# Fitting a minibinder to a Bro-N domain-containing protein

The surface this binder covers is a patch of helices, strands and loops, where aromatic and aliphatic side chains lie among charged ones. It belongs to a Bro-N domain-containing protein from Lysinibacillus odysseyi.

Target sequence: MRHIFELKSIVHNLIILELTLKTLEYDKARLTGLKMAPVMEEWYEVKSKEVFSDIVKVKKDLSKDGCKIASSSNDGMFTEYAILVRGETHHYRYSNIALRNWCMEEMKRLLGMPYRTPEDMR

The 70-residue minibinder meets it with two helices and the loop that follows them.

Starting binder sequence: MSQRERDEAEARRLLRRYLRERGLAAVVSAAEQEEIVDDLVDNMVHGMMQDRLPATPEGVREALAARRRR

Modelled complex:
């Protein structure tokens, strides 16, 4: 049974995947006026399904330890996530700059571009 | 200007605002404030901010002391 410090990287991955899915849905809705919009819509649909499938897998893995993201709050500079692990609440705080940058790296991964991992960033 | 440079500039502005709004900028010199900002910029851009943001004058002084030990 894993403790919160062992789950940290998996929770990070889930946070970024969920934000990325929201970003994909948001950007898909704003393709109006682009010459290649039909192809881009198809790309967004395919990748959204892949990201959603990954989210389901990560949530299933976390559930083995009674771990989930219970809530989040954003004050304009920071987003704080409340993480439940077997009934205990833990808080992870990110700057909104960091969240945007991690979502950008995930988007690069989905586009088949070079991307950085948490270990690469240090 | 690169994206990284833009992000770092934004992070510095936000950190300075945070310190000012909490009254923490008043208890340190301008140079000391910039040392604290420098220490936190990478976490603002790439990391988690858990307990790294100083909330008290003592926290500010500990952040400066920890920086000097490195």
């Amino acid at each position: 049974m894993r403790h919160i410090f062992e789950l940290k990287s998996i929770v990070h991955n889930l946070i970024i995947l969920e934000l990325t899915l929201k970003t994909l849905e948001y950007d898909k809705a704003r393709l109006t006026g682009l010459k290649m919009a039909p192809v881009m819509e198809e790309w967004y649909e395919v990748k959204s399904k892949e990201v959603f499938s990954d989210i389901v897998k990560v949530k299933k893995d976390l559930s083995k330890d009674g771990c989930k993201i219970a809530s989040s709050s954003n004050d304009g500079m920071f987003t704080e996530y409340a993480i439940l692990v077997r009934g205990e609440t833990h808080h992870y705080r990110y700057s909104n700059i960091a969240l945007r940058n991690w979502c950008m790296e995930e988007m690069k991964r989905l586009l088949g571009m070079p991307y950085r991992t948490p270990e690469d960033m240090r | 200007m690169s994206q990284r440079e833009r992000d770092e500039a934004e992070a510095r502005r936000l950190l300075r605002r945070y310190l000012r709004e909490r009254g923490l900028a008043a208890v340190v010199s301008a140079a000391e404030q910039e040392e604290i900002v420098d220490d936190l910029v990478d976490n603002m851009v790439h990391g988690m901010m858990q307990d790294r943001l100083p909330a008290t004058p003592e926290g500010v002084r500990e952040a400066l002391a920890a920086r000097r030990r490195r």

All structures here are computer models, and every effect on binding is predicted from them rather than measured. Each step alters the binder in the reference, meaning the best design so far.

## 1. His46→Pro

The binder's loop residue His46 rests on target Met121, and its backbone hydrogen-bonds to target Trp102. What does proline do here?

Predicted affinity falls sharply, so the starting design remains the reference. No reliable bound arrangement emerges. Proline's ring restricts the backbone, which may keep the loop from taking the shape it needs.

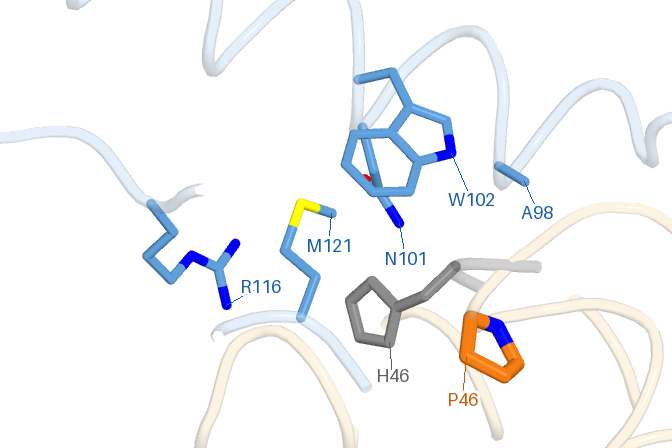
His46→Pro near target Trp102 and Met121, with the old side chain gray, the new one orange and target residues blue. Throughout, dashed lines are the polar contacts of just the one model drawn; some don't hold up in repeat predictions, and the text doesn't count them.

## 2. His46→Phe

The same histidine, lying against target Met121, has a small polar ring. How does a larger, nonpolar ring compare?

Predicted affinity rises, and this design becomes the reference. Phe46 keeps the backbone bond and packs against target Asn101, Trp102, Arg116 and Met121. Its broad hydrophobic face probably covers this patch more fully.

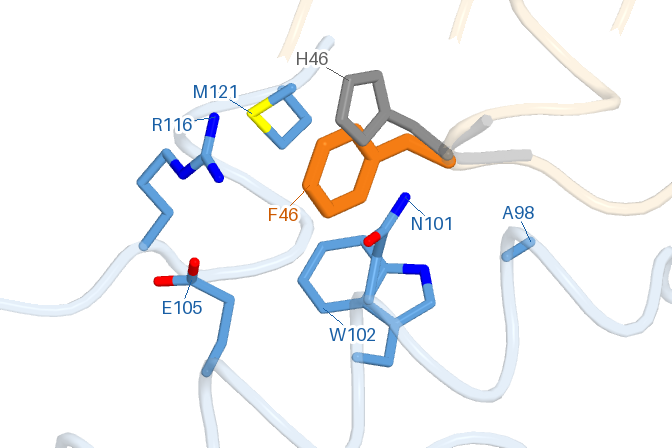
His46→Phe among target Asn101, Trp102, Arg116 and Met121.

## 3. Met48→Val

Further along the binder's loop, Met48 touches target Lys8, Tyr92 and Tyr94. What happens with a shorter, branched side chain?

The swap increases predicted affinity and is kept. Val48 sits in a different place, against target His12, Trp102 and Pro118, while binder Met49 picks up target Val11 and His12. The benefit may come from the loop settling into a new fit.

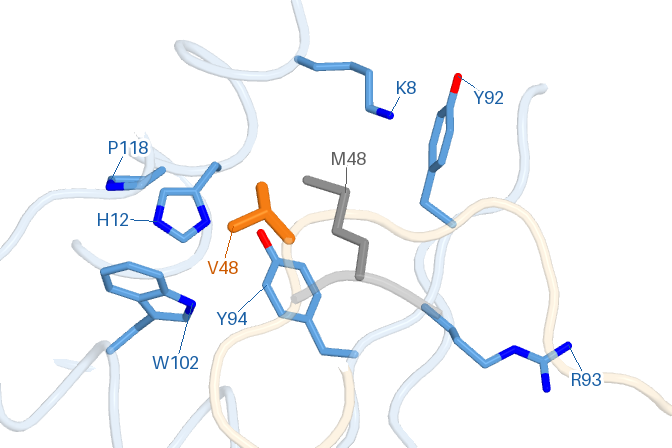
Met48→Val with target Lys8, His12, Tyr92, Tyr94, Trp102 and Pro118.

## 4. Leu14→Ile

In the binder's first helix, Leu14 leans on target Met77. Does it matter where this side chain branches?

It does: predicted affinity rises, and Ile14 joins the reference. It reaches target Phe78 as well as Met77, suggesting a better match to this hydrophobic patch. Elsewhere, binder Arg4 no longer sits near the like-charged target Arg116, and binder Met49 loses target His12.

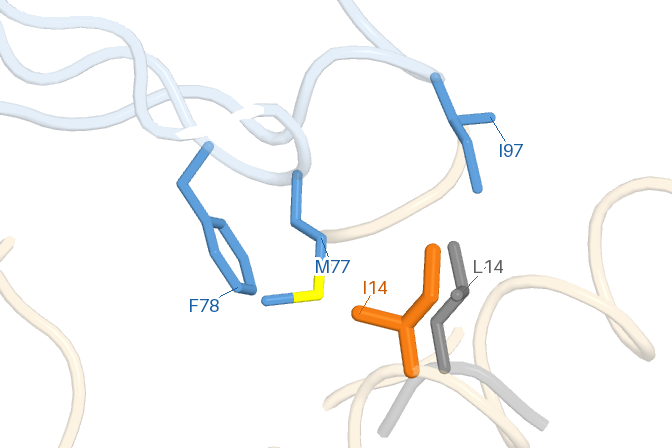
Leu14→Ile beside target Met77, Phe78 and Ile97.

## 5. Leu53→Ile

Leu53, in the binder's loop, lies against target Phe78 and Arg93. How does the same exchange play out here?

Predicted affinity holds about steady, and the reference keeps leucine. Ile53 retains Phe78 but not Arg93, and binder Ile14 loses its own contact with Phe78. Similar hydrophobic bulk seems sufficient, and neither lost contact appears decisive.

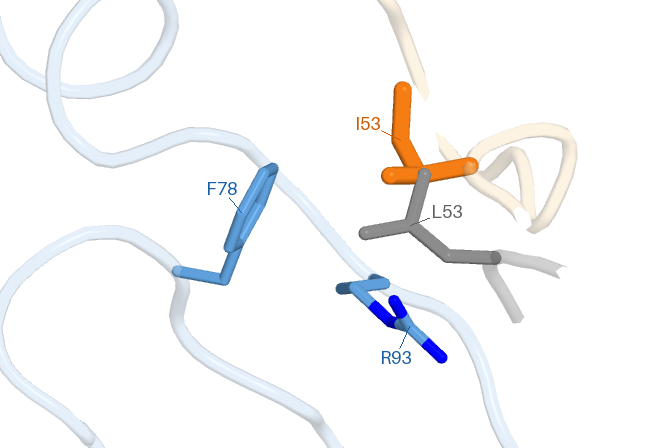
Leu53→Ile beside target Phe78 and Arg93.

## 6. Phe46→Met

The binder's Phe46 covers target Asn101, Trp102, Arg116 and Met121. What if a flexible chain replaces the ring?

There is little change in predicted affinity, so Phe46 stays. Met46 keeps the backbone bond to Trp102 and the packing with all but Arg116, while binder Met49 regains target His12. A large nonpolar side chain apparently serves here without being aromatic.

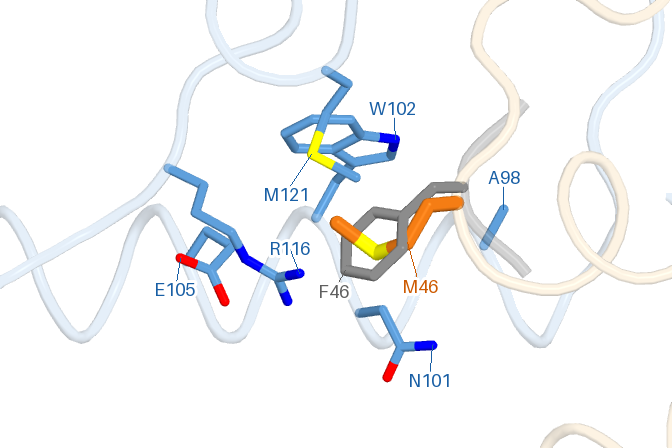
Phe46→Met among target Asn101, Trp102, Arg116 and Met121.

## 7. Ala9→Arg + Met49→Phe

Ala9, in the binder's first helix, has no consistent contact with the target, while its loop residue Met49 now touches target Lys8, Val11, Tyr92 and Tyr94. What do the two swaps do together?

Predicted affinity increases, and both are carried forward. Arg9 still finds no steady partner, and Phe49 keeps Lys8 and the tyrosines. Nearby, binder Phe46 gains target Glu105, binder Gly47 forms a backbone hydrogen bond to target Trp102, and binder Gln50 meets target Tyr94. A ring plausibly suits those tyrosines, but neither swap can be credited alone.

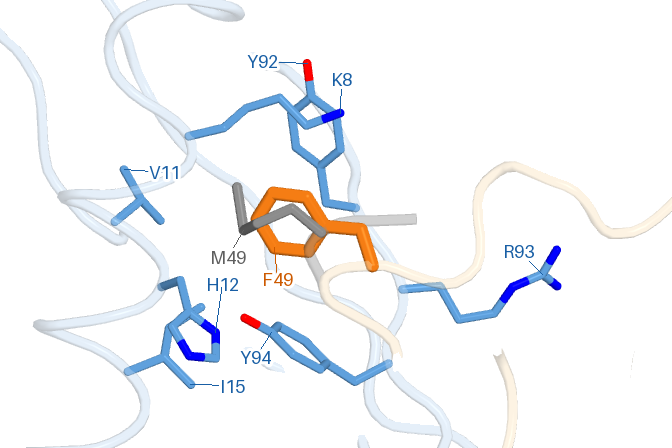
Met49→Phe with target Lys8, Val11, Tyr92 and Tyr94.

## 8. Phe49→Pro

The binder's Phe49 sits against target Lys8, Tyr92 and Tyr94. How does the loop respond to proline in its place?

A steep fall in predicted affinity leaves the reference unchanged. The binder cannot be placed with confidence. Proline both removes the aromatic surface and constrains the backbone, and either could be responsible.

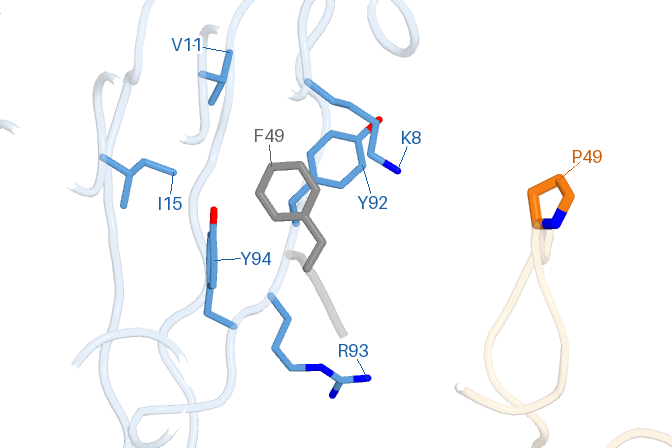
Phe49→Pro laid onto the earlier design's pose, near target Lys8, Tyr92 and Tyr94.

## 9. Leu53→Ala

Binder Leu53 still spans target Phe78 and Arg93. What comes of trimming it to a methyl group?

Predicted affinity decreases greatly, and leucine is retained. Ala53 only grazes Arg93. Binder Ile14 loses Phe78, and binder Gly47 loses its bond to target Trp102. New contacts, including binder Phe49 with Phe78 and the Arg93 backbone, do not compensate. Since isoleucine is tolerated, the position probably needs hydrophobic bulk.

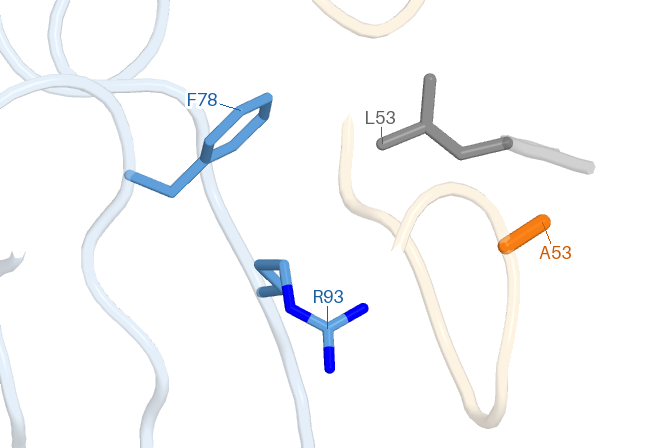
Leu53→Ala beside target Phe78 and Arg93.

## 10. Phe46→Ala

By now, binder Phe46 touches target Asn101, Trp102, Glu105, Arg116 and Met121. How does a small side chain fare there?

Predicted affinity falls, and the swap is dropped. Ala46 makes only faint contact with target Ala98, Trp102 and Met121. Methionine can stand in for the ring while alanine cannot, which suggests that reach and volume matter.

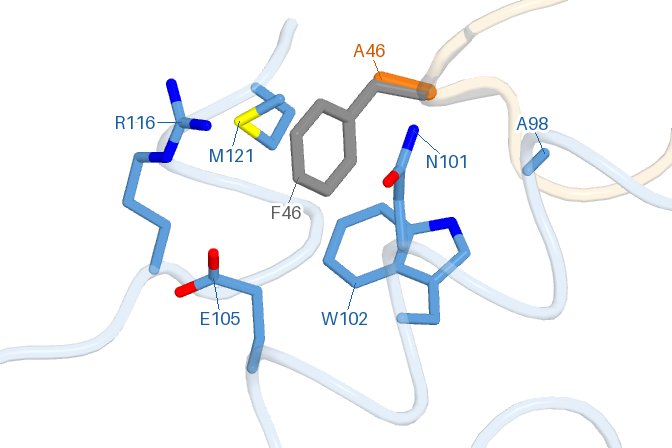
Phe46→Ala among target Ala98, Trp102, Glu105 and Met121.

## 11. Ile14→Leu

Binder Ile14 now packs against target Met77, Phe78 and Ile97. With other positions changed, what does returning to leucine do?

The reversal decreases predicted affinity, so Ile14 remains. Leu14 holds Met77 and Ile97 but misses Phe78. This agrees with step 4 in favoring isoleucine's shape, though step 5 cautions against attributing everything to the Phe78 contact.

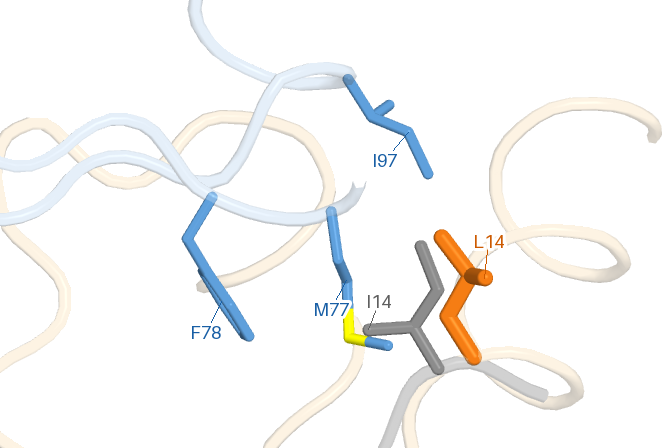
Ile14→Leu beside target Met77, Phe78 and Ile97.

## 12. Tyr18→Glu

One turn further along the binder's first helix, Tyr18 rests on target Phe78. What is the effect of an acidic residue here?

Predicted affinity falls a long way, and the reference keeps tyrosine. The variant has no dependable bound pose. A likely reason is that a carboxylate replaces ring packing poorly and is costly to shield from water beside Phe78.

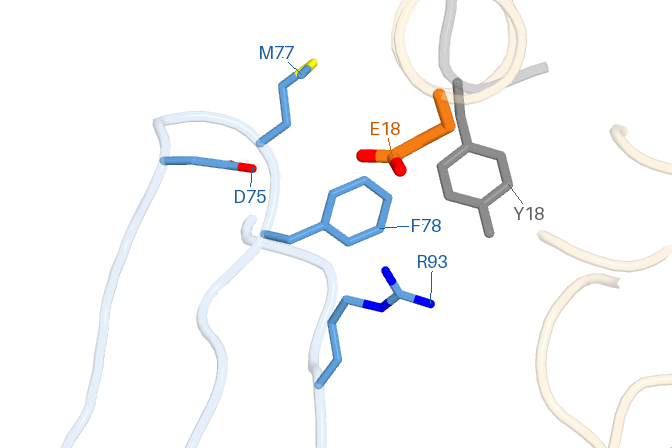
Tyr18→Glu laid onto the earlier design's pose, near target Asp75, Met77, Phe78 and Arg93.

## 13. Ala11→Met

Ala11, on the same binder helix, just brushes target Ile97. What happens when a longer side chain extends from it?

The result is a large decrease in predicted affinity, so alanine stays. Met11 does reach target Ser95 and Ile97, but Met44, in the binder's second helix, stops packing against target Phe78 and Ser95. The added bulk may crowd out a neighbor that already fits.

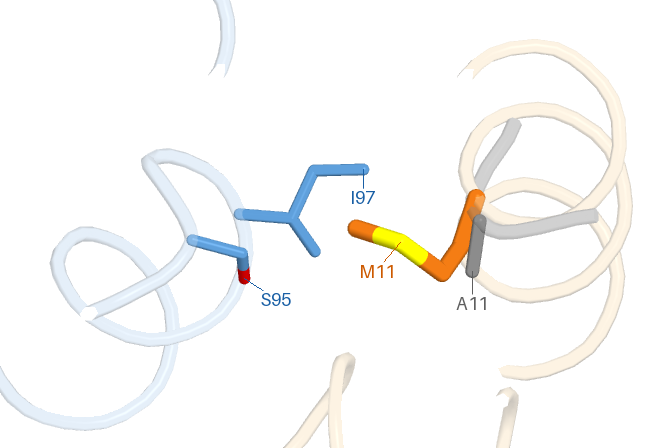
Ala11→Met beside target Ser95 and Ile97.

## 14. Phe49→Glu

Binder Phe49 touches the target's positively charged Lys8 along with Tyr92 and Tyr94. How does a negative charge do in this setting?

Predicted affinity falls steeply, and Phe49 is kept. The modelled placement is too uncertain to read contacts from. As with proline, losing the large nonpolar side chain may be the trouble, outweighing any attraction to the lysine.

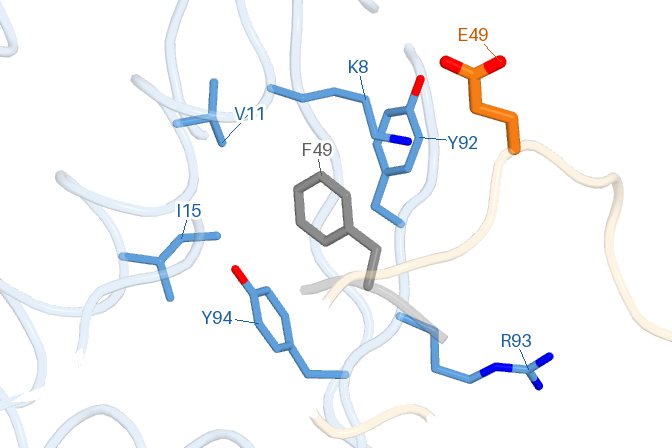
Phe49→Glu laid onto the earlier design's pose, near target Lys8, Tyr92 and Tyr94.

## 15. Glu10→Ile

Glu10, in the binder's first helix, lies against target Ile97. What if that hydrophobic partner meets another isoleucine?

Predicted affinity decreases sharply, and the reference stands. No trustworthy pose results, and the contacts do not explain why. Glu10 forms a salt bridge with target Arg100 in the starting design, so its charge may matter, but that bridge is not evident in the reference.

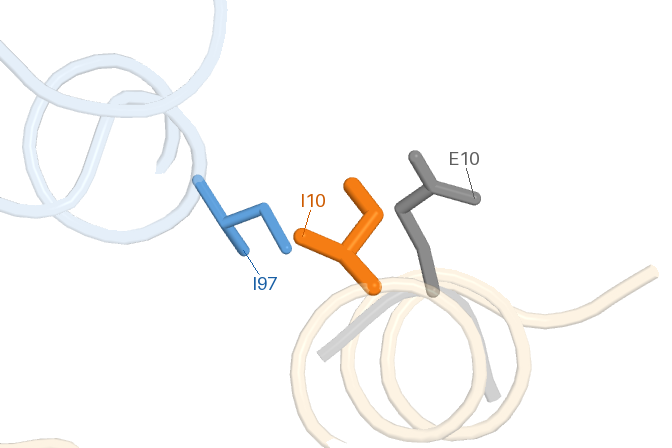
Glu10→Ile laid onto the earlier design's pose, beside target Ile97.

## 16. Gln50→Gly

The binder's loop residue Gln50 packs against target Tyr94 and Ser95, and its backbone hydrogen-bonds to that of target Arg93. What follows from removing its side chain?

Predicted affinity falls, so glutamine remains. Gly50 merely skims target Tyr92 and Arg93. Binder Asp51 gains a salt bridge to Arg93 and binder Phe49 reaches target Val11, but the lost packing and a more flexible backbone probably cost more.

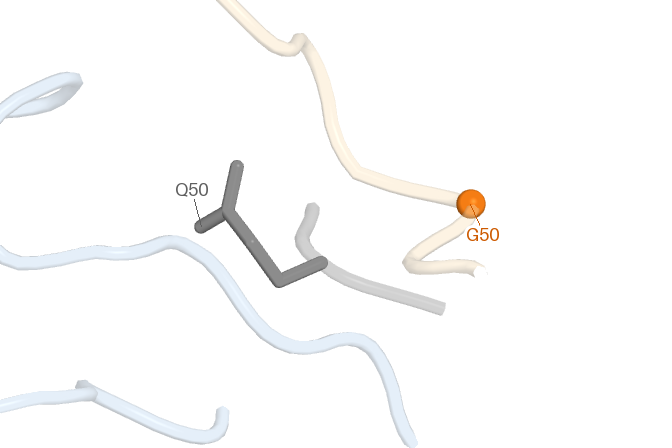
Gln50→Gly with the old binder laid onto the new pose and no target residue close enough to draw.

## What this target wants from a binder

The best design overall comes from step 7 and carries Ala9→Arg + Leu14→Ile + His46→Phe + Met48→Val + Met49→Phe. Its predicted affinity is far above that of the starting design, and its interface is modelled with moderate confidence.

Final binder sequence: MSQRERDEREARRILRRYLRERGLAAVVSAAEQEEIVDDLVDNMVFGVFQDRLPATPEGVREALAARRRR

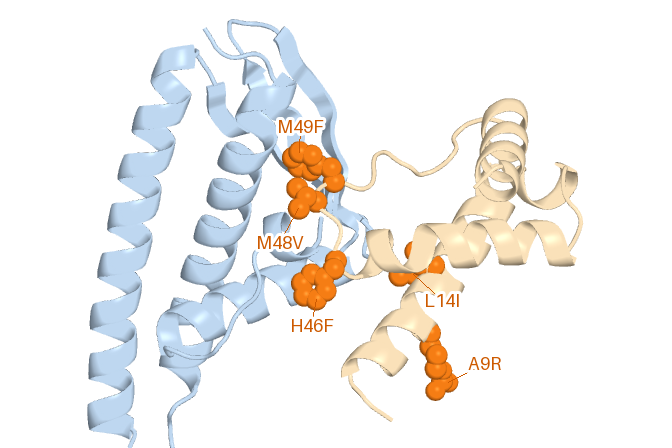
The whole final complex, with the target pale blue, the binder pale orange and side chains that differ from the start as orange spheres.

In the binder's loop, the predictions favor a large nonpolar residue, phenylalanine or methionine, at position 46 against target Trp102 and Met121. They prefer valine to methionine at 48, beside target His12 and Pro118. Phenylalanine suits 49, against target Tyr92 and Tyr94, and glutamine does better than glycine at 50, alongside the same strand.

Around target Met77, Phe78 and Ile97, they favor a fitted hydrophobic cluster of binder Ile14, Tyr18, Met44 and leucine or isoleucine at 53, with Ala11 left small and Glu10 retained. Binder Asp7, never swapped, keeps its salt bridge to target Arg100 and its hydrogen bond to target Asn101.

The predictions argue against proline at binder positions 46 or 49, glutamate in place of the rings at 18 or 49, and cutting back the side chains at 46, 50 or 53. They also discourage methionine at 11 and isoleucine at 10: extra hydrophobic surface appears useful only where it fits with its neighbors.